The target is a jacalin-type lectin domain-containing protein from Sistotremastrum.

Target sequence: MPEIHGTLFLDGKNLAGNFQLNPIKTFVFDGSIGTAIIKESIHTPAVLIYENENQLRGVHKFQAVFGHTQVTVTIDDGVKFSGKINKPFGPIITAHGEGRWATYHPAAQTTLTVQESDN

Starting nanobody, numbered sequentially like the target rather than by an antibody scheme: QVQLQESGGGSVQAGGSLKLSCAASGRTFSTYNMGWFRQAPGQDREFVATIYWSGSTKYADSVKGRFTISRDNAKNTGYLQMNSLKPEDTAVYYCAASFLRRGSPYDFNTYWGQGTQVTVSS

This is the structural model for those sequences.
């Protein structure tokens, strides 16, 4: 199973992941859980597991499990990403939501003048 | 801001070895990924290797088993050890590094070095 190592984010109801295949190709999952469950924000290393890149596209429903040692997001097509947490949030919590994949590239370049600028 | 500086390129005979370095100034490597790309004359820039924040690595099929990417976060430096070099490895080698800024999955940038020439002669 292919893996991409990246970062899992939770802030309020926003649950997201940033997964760079390499520095010039990044997949971002941006999702919303149906109910606010945790007060703390999460910004933690995460690992994405998928079968093929075509899965990292479009709108998906997902389940998020906030366990004792990790948060696991399972997307409706079997794509999964998880990140460790330092302390449990209390009881194990399961949440559901919907999110969207987006793909980001630096400007496509076959010459030597590629510049990344995000103001 | 991040600046990347490659070094370690040069000329070597087939079967030889070179070690490339990519020194980053500014942000630490602890929060971003790094990679190596190469471009031969008249060709598109191609992926060579990437190393994640976790230390996990990926390689292009053409270099698997011969090249090793690594990083030293204390020195803000990444490396590409190139063994068993072939003439087909001749190219300008570029390092690239990305940052993911605090708090947002969208707040990232990718920076490129200026490149270092590697020439492998028969």

Nothing here is measured in a lab: the structures and the effect of each replacement are computed predictions.

The predicted affinity conferred by F108L falls far below that of the starting design, which serves as the reference. The binder's F108, in CDR3, rests against target T26 and Y104, and the variant has no reliable pose. Leucine is still hydrophobic, so this patch probably needs the breadth of an aromatic ring.

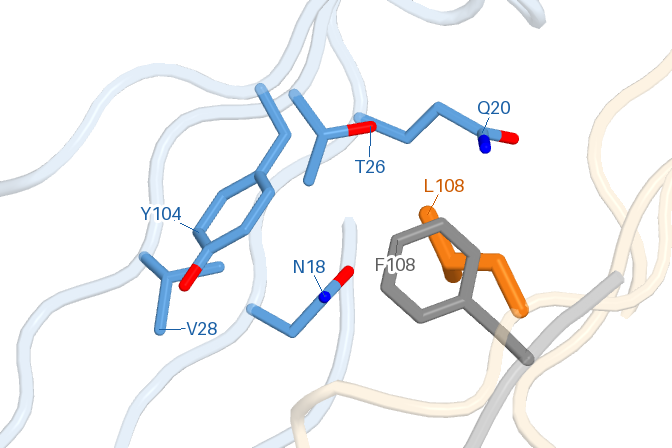
F108L near target N18, Q20, T26, V28 and Y104, with the old side chain gray, the new one orange and target residues blue. The close-ups each come from a single predicted structure, whose polar contacts are dashed; some don't hold up in repeat predictions, and the text doesn't count them.

As a result of G103Y+Y106F+F108R, all in CDR3, predicted affinity drops sharply, and the complex becomes uncertain. Binder G103 only grazes target F9 and H43, but Y106 lies against target V28 and Y104 and hydrogen-bonds to D30. Phenylalanine lacks the hydroxyl for that bond, and arginine removes the ring at 108, though neither can be blamed separately.

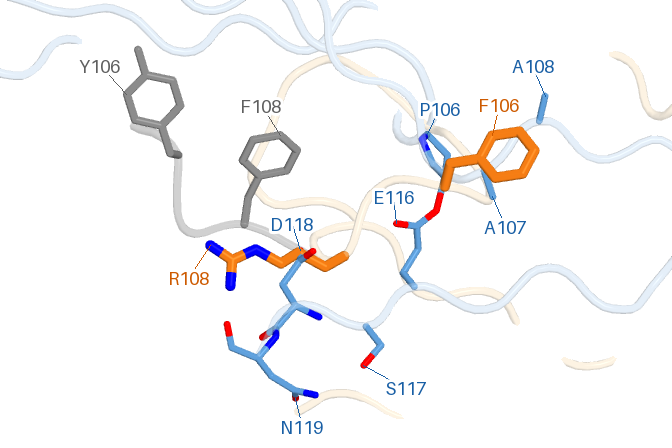
F108R and Y106F laid onto the reference pose, with target P106 to A108 and E116 to N119.

Computationally, the binder carrying L100T+S104M+P105F binds much less favorably than the reference. In the reference CDR3, L100 touches target T7, F9 and N18, S104 brushes F9, and P105 meets F9 and A16 while its backbone bonds to N18. No dependable pose emerges, perhaps because shrinking one side chain and enlarging two spoils the fit around F9.

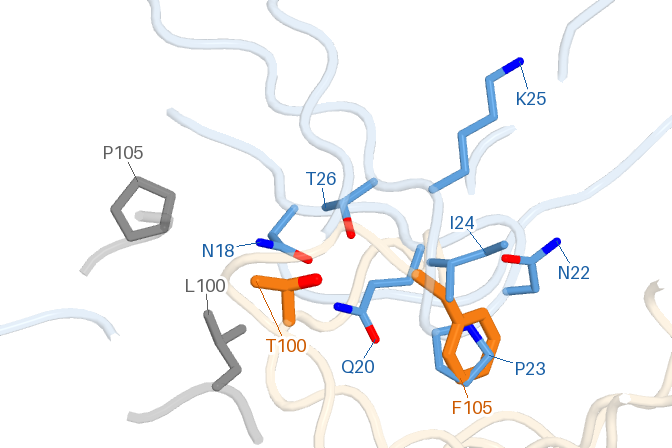
P105F and L100T laid onto the reference pose, with target N18, Q20 and N22 to T26.

R102E, when placed in the reference, shifts predicted binding unfavorably. This CDR3 arginine makes only marginal contact with target H43, yet reversing its charge leaves the binder without a clear placement. So light a contact does not explain the loss.

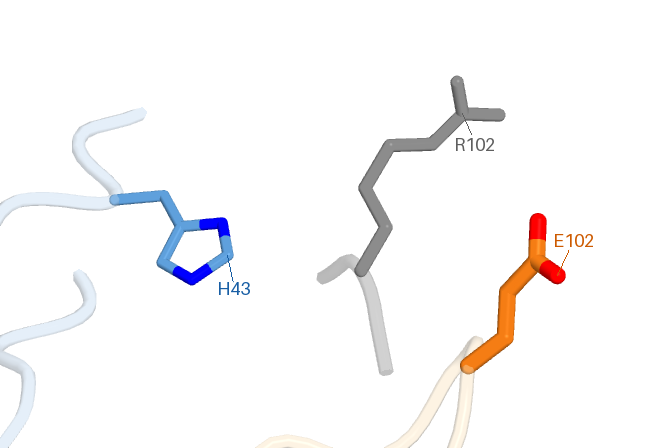
R102E laid onto the reference pose, beside target H43.

S98L, applied to this binder, yields a tighter predicted binder and becomes the reference. The CDR3 serine's hydrogen bond to target Q20 gives way to leucine packing against Q20 and P23, suggesting that filling this space is worth more than the bond. Binder N33 also gains contact with P23. Binder Y52 lets go of target I4 and trades its bond to the L21 backbone for bonds to the backbones of H5 and Q20.

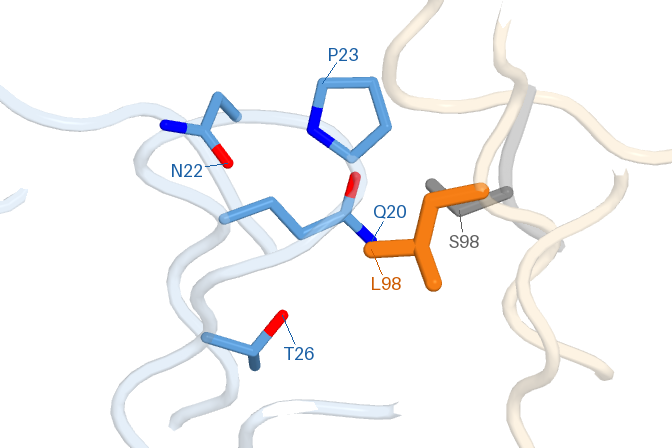
S98L with target Q20, N22, P23 and T26.

Y106R on the target: a probable wash, so the reference keeps its tyrosine. Arginine turns the hydrogen bond with target D30 into a salt bridge and still touches target Y104, but loses V28. The pose shifts, and binder Y52 switches a bond from the target's H5 backbone to that of L21. Charge pairing appears roughly to repay the lost packing.

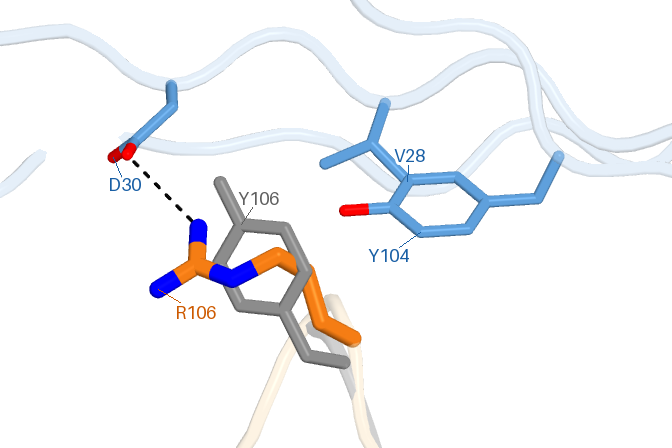
Y106R with target V28, D30 and Y104.

The affinity conferred by Y52G+S54G+L98A is predicted to trail the reference by a wide margin. The two CDR2 glycines remove Y52's contacts with target H5 and Q20 and S54's hydrogen bond to H5, while alanine cuts back the leucine against Q20 and P23. The pose is unresolved, plausibly because so much contact disappears at once.

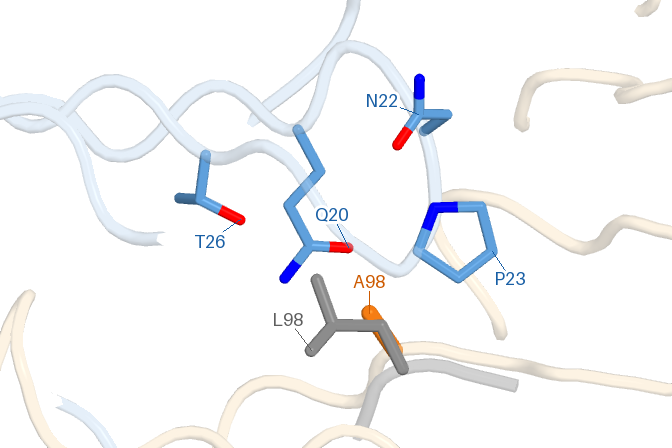
L98A with target Q20, N22, P23 and T26.

With S54D+K58L+N109Y, computed affinity decreases steeply and no trustworthy pose remains. In CDR2, S54 bonds to target H5, while K58 bonds to the E3 backbone and touches L21. Binder N109, in CDR3, has no stable contact. Adding an acid and removing a lysine near the acidic E3 may be unfavorable, but the three effects cannot be separated.

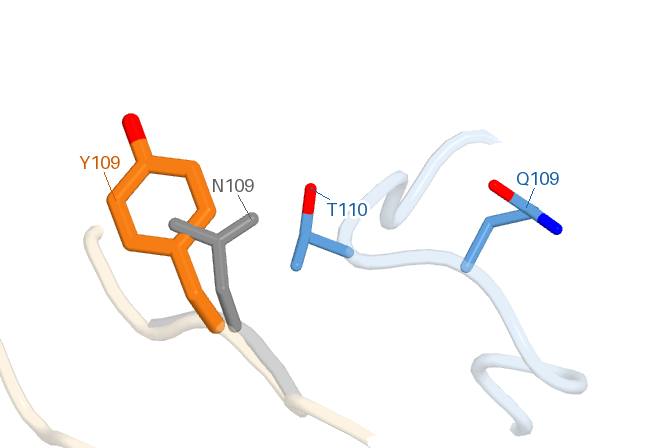
N109Y with target Q109 and T110.

The binder carrying Y52N+L98Y+L100Y+R102N is modelled to bind far worse than the reference, with no settled placement. The asparagines shorten side chains that reach target H5 and Q20 (from 52) and H43 (from 102). The tyrosines put larger, polar rings where leucines fit against target Q20 and P23 and around F9, so crowding is one possible cause.

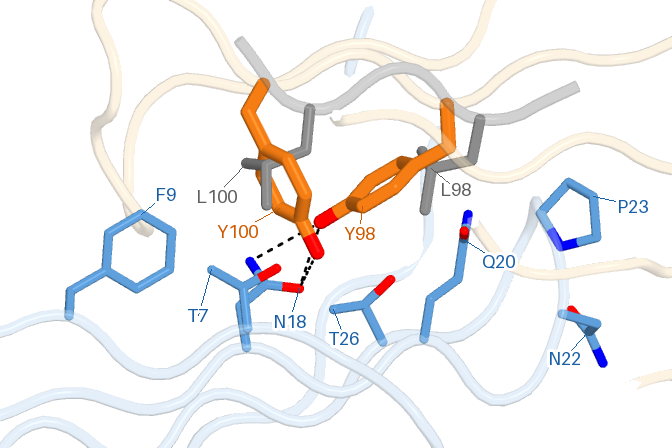
L100Y and L98Y with target T7, F9, N18, Q20, N22, P23 and T26.

Placed in the reference, Y52H shifts predicted binding strongly for the worse and leaves the pose in doubt. The tyrosine lies against target H5 and Q20 and bonds to both backbones. Histidine is shorter and probably cannot span them, a reach that this reference seems to depend on.

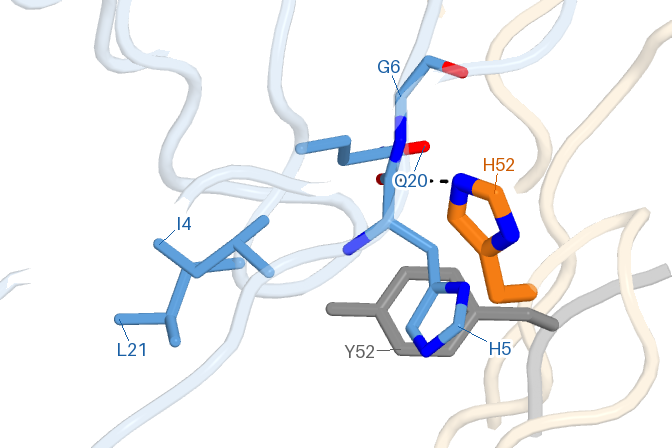
Y52H with target I4, H5, G6, Q20 and L21.

N33K+R102K+G103Y yields a much looser binder in the prediction, again without a credible pose. Binder N33, in CDR1, bonds to the target's Q20 backbone and sits against Q20, N22 and P23, a snug site for a long, charged lysine. The other replacements alter the arginine against target H43 and add bulk beside F9, and either could contribute.

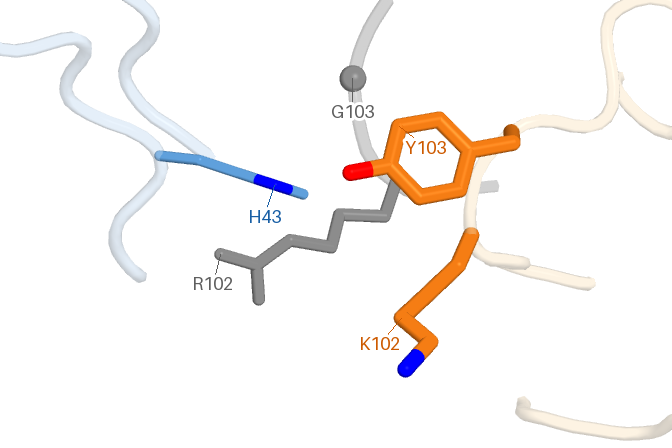
G103Y and R102K laid onto the reference pose, beside target H43.

Y32D+K58Y+T110H on the target: a probable large impairment. Binder Y32, in CDR1, only skims target Q20, but K58 bonds to the E3 backbone, and binder T110, in CDR3, bonds to the P23 backbone and touches target P23 and P106. Rings may suit neither bonding site, although the pose is too uncertain to tell.

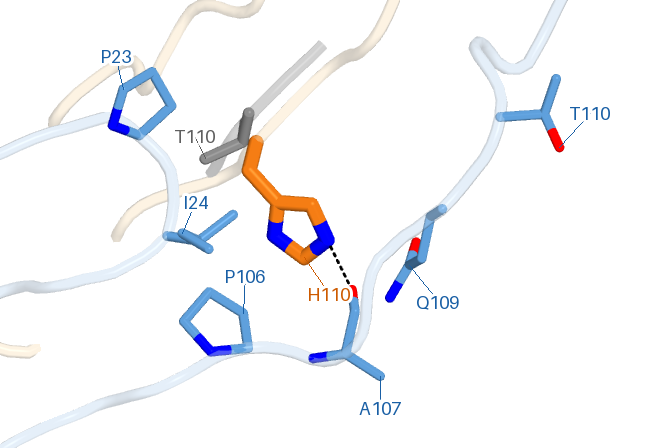
T110H with target P23, I24, P106, A107, Q109 and T110.

The expected affinity conferred by A97G trails that of the reference. Alanine and glycine both just brush target P23, so the contacts offer no explanation. Glycine may make the base of CDR3 too flexible.

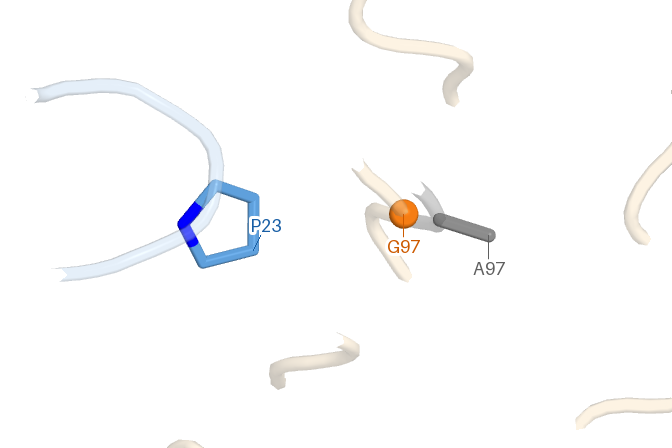
A97G beside target P23.

As a result of Y32Q+S56Y+G103T+P105A, predicted affinity increases greatly, and this variant becomes the reference. In CDR2, Y56 extends the serine's contact with target H5 to E3 as well. Binder Q32 lightly touches target T7 and Q20, and T103 grazes F9 but no longer H43. Binder A105 gives up target A16 while keeping F9 and the backbone bond to N18, and R102 gains a hydrogen bond to H43. The credit belongs to the set as a whole.

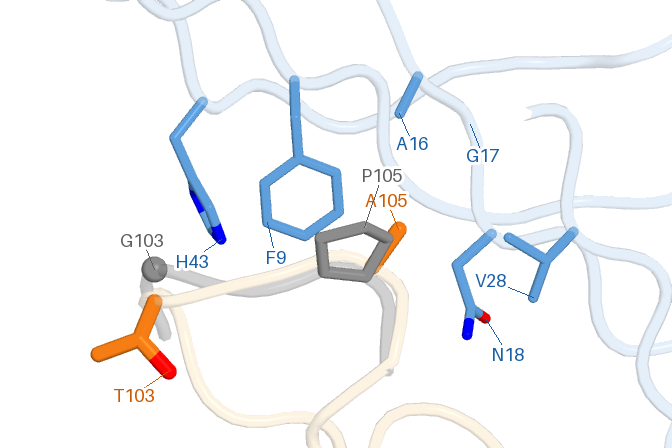
P105A and G103T with target F9, A16, G17, N18, V28 and H43.

Computationally, the binder carrying Y56L binds comparably to the reference, which retains Y56. Leucine keeps the contact with target H5 and loses E3, while binder W53 picks up contact with H5. The tyrosine's reach to E3 therefore looks dispensable.

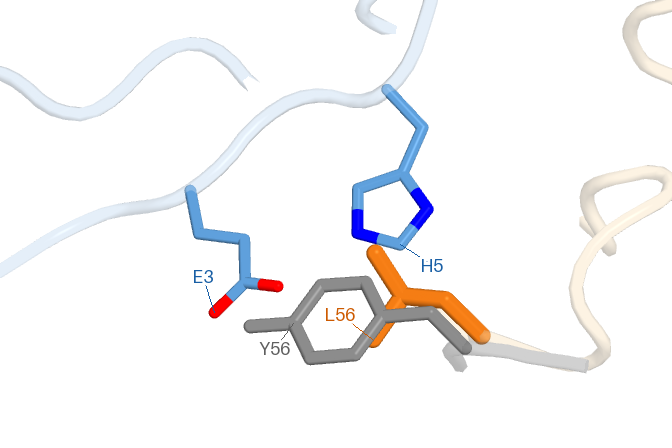
Y56L with target E3 and H5.

Y52H+W53E+Y106R, when placed in the reference, shifts predicted binding favorably, and all three are carried forward. Binder H52 keeps target H5 but loses the contact with Q20 and the bonds to the Q20 and L21 backbones. Binder E53 has no lasting contact where tryptophan skimmed target P45, and K58 loses its bond to E3. R106 exchanges packing on target V28 and Y104 for a salt bridge to D30.

These mostly lost contacts do not explain the gain. On the previous reference, Y52H alone is very costly and Y106R alone is neutral, so their effects probably depend on W53E, on each other or on the replacements adopted since.

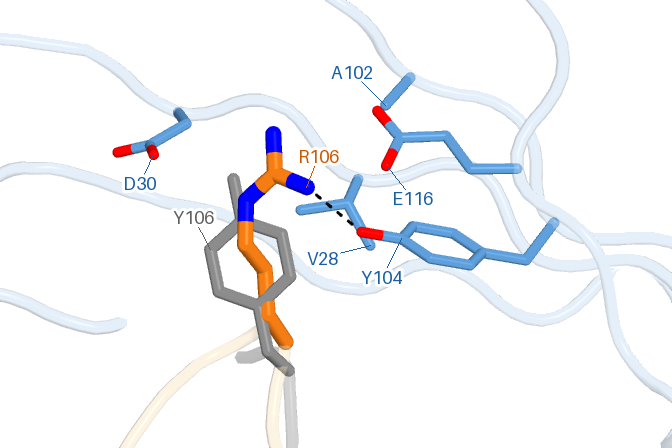
Y106R with target V28, D30, A102, Y104 and E116.

Applied to this binder, T50K+K58A+L100N+A105Y yields far looser predicted binding. In CDR2, K50 adds bonds to the target's Q20 and L21 backbones beside the existing N22 contact, while A58 drops a faint touch on L21. Binder Y105 keeps F9 and N18, reaches target A16, V28 and D30, and bonds to N14. However, N100 loses the leucine's hold on F9 and N18, the pose shifts, and the bonds from binder S54 to H5 and R102 to H43 disappear. The new contacts seem to come at the expense of the established fit.

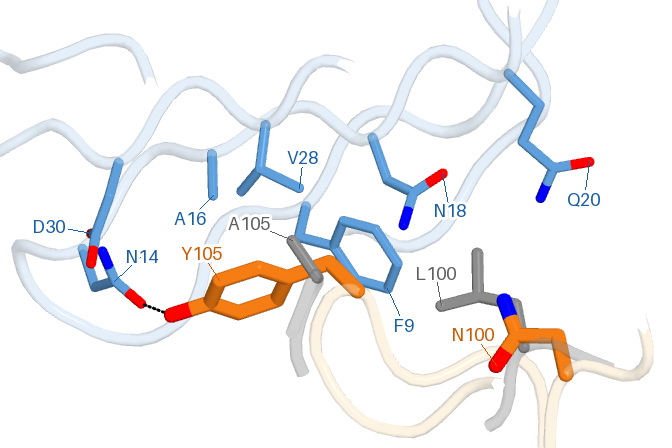
A105Y and L100N with target F9, N14, A16, N18, Q20, V28 and D30.

A105E on the target: probable severe impairment. Alanine sits against target F9 with its backbone bonded to N18, whereas glutamate holds no stable contact and the pose moves. A charged side chain is probably unwelcome against that aromatic ring, and nearby target D30 may repel it.

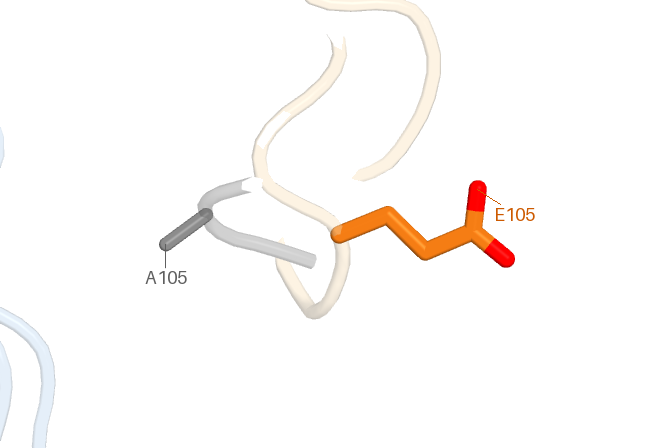
A105E with the reference binder laid onto the new pose, where no target residue is close enough to draw.

The best design carries Y32Q+Y52H+W53E+S56Y+S98L+G103T+P105A+Y106R. It is predicted to bind far better than the start, with a confidently modelled interface.

Final sequence: QVQLQESGGGSVQAGGSLKLSCAASGRTFSTQNMGWFRQAPGQDREFVATIHESGYTKYADSVKGRFTISRDNAKNTGYLQMNSLKPEDTAVYYCAALFLRRTSARDFNTYWGQGTQVTVSS

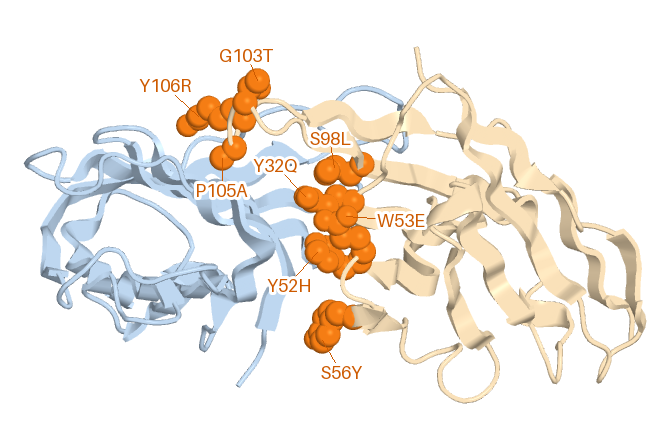
The final complex, with the target pale blue, the binder pale orange and side chains that differ from the start as orange spheres.

The predictions favor a binder that covers the target's Q20 to I24 stretch. Leucine at binder position 98 has the clearest individual support, packing against Q20 and P23. Around it, binder N33 and T110 bond to the target backbone, Q32 bonds to T7 and Q20, and framework F37, F47 and W112 cover N22 to I24, though those three are never varied.

Further along CDR3, the favored pattern is leucine at 100 and a small, uncharged residue at 105 against target F9 and N18, with arginine at 102 beside H43. Position 106 takes tyrosine or arginine as a partner for target D30, and 108 favors phenylalanine against target T26 and Y104. In CDR2, target H5 is met by serine at 54, tyrosine or leucine at 56, and a ring at 52, where histidine is supported only alongside the other replacements in the best design.

The predictions argue against glutamate at binder positions 102 and 105, glycine at 97 and leucine at 108. Large aromatics at 103 or 105 and polar residues at 100 also look unpromising, although they appear only in combinations. Extra contacts are not favored when they come with a displaced pose and the loss of those at target H5, F9 and H43.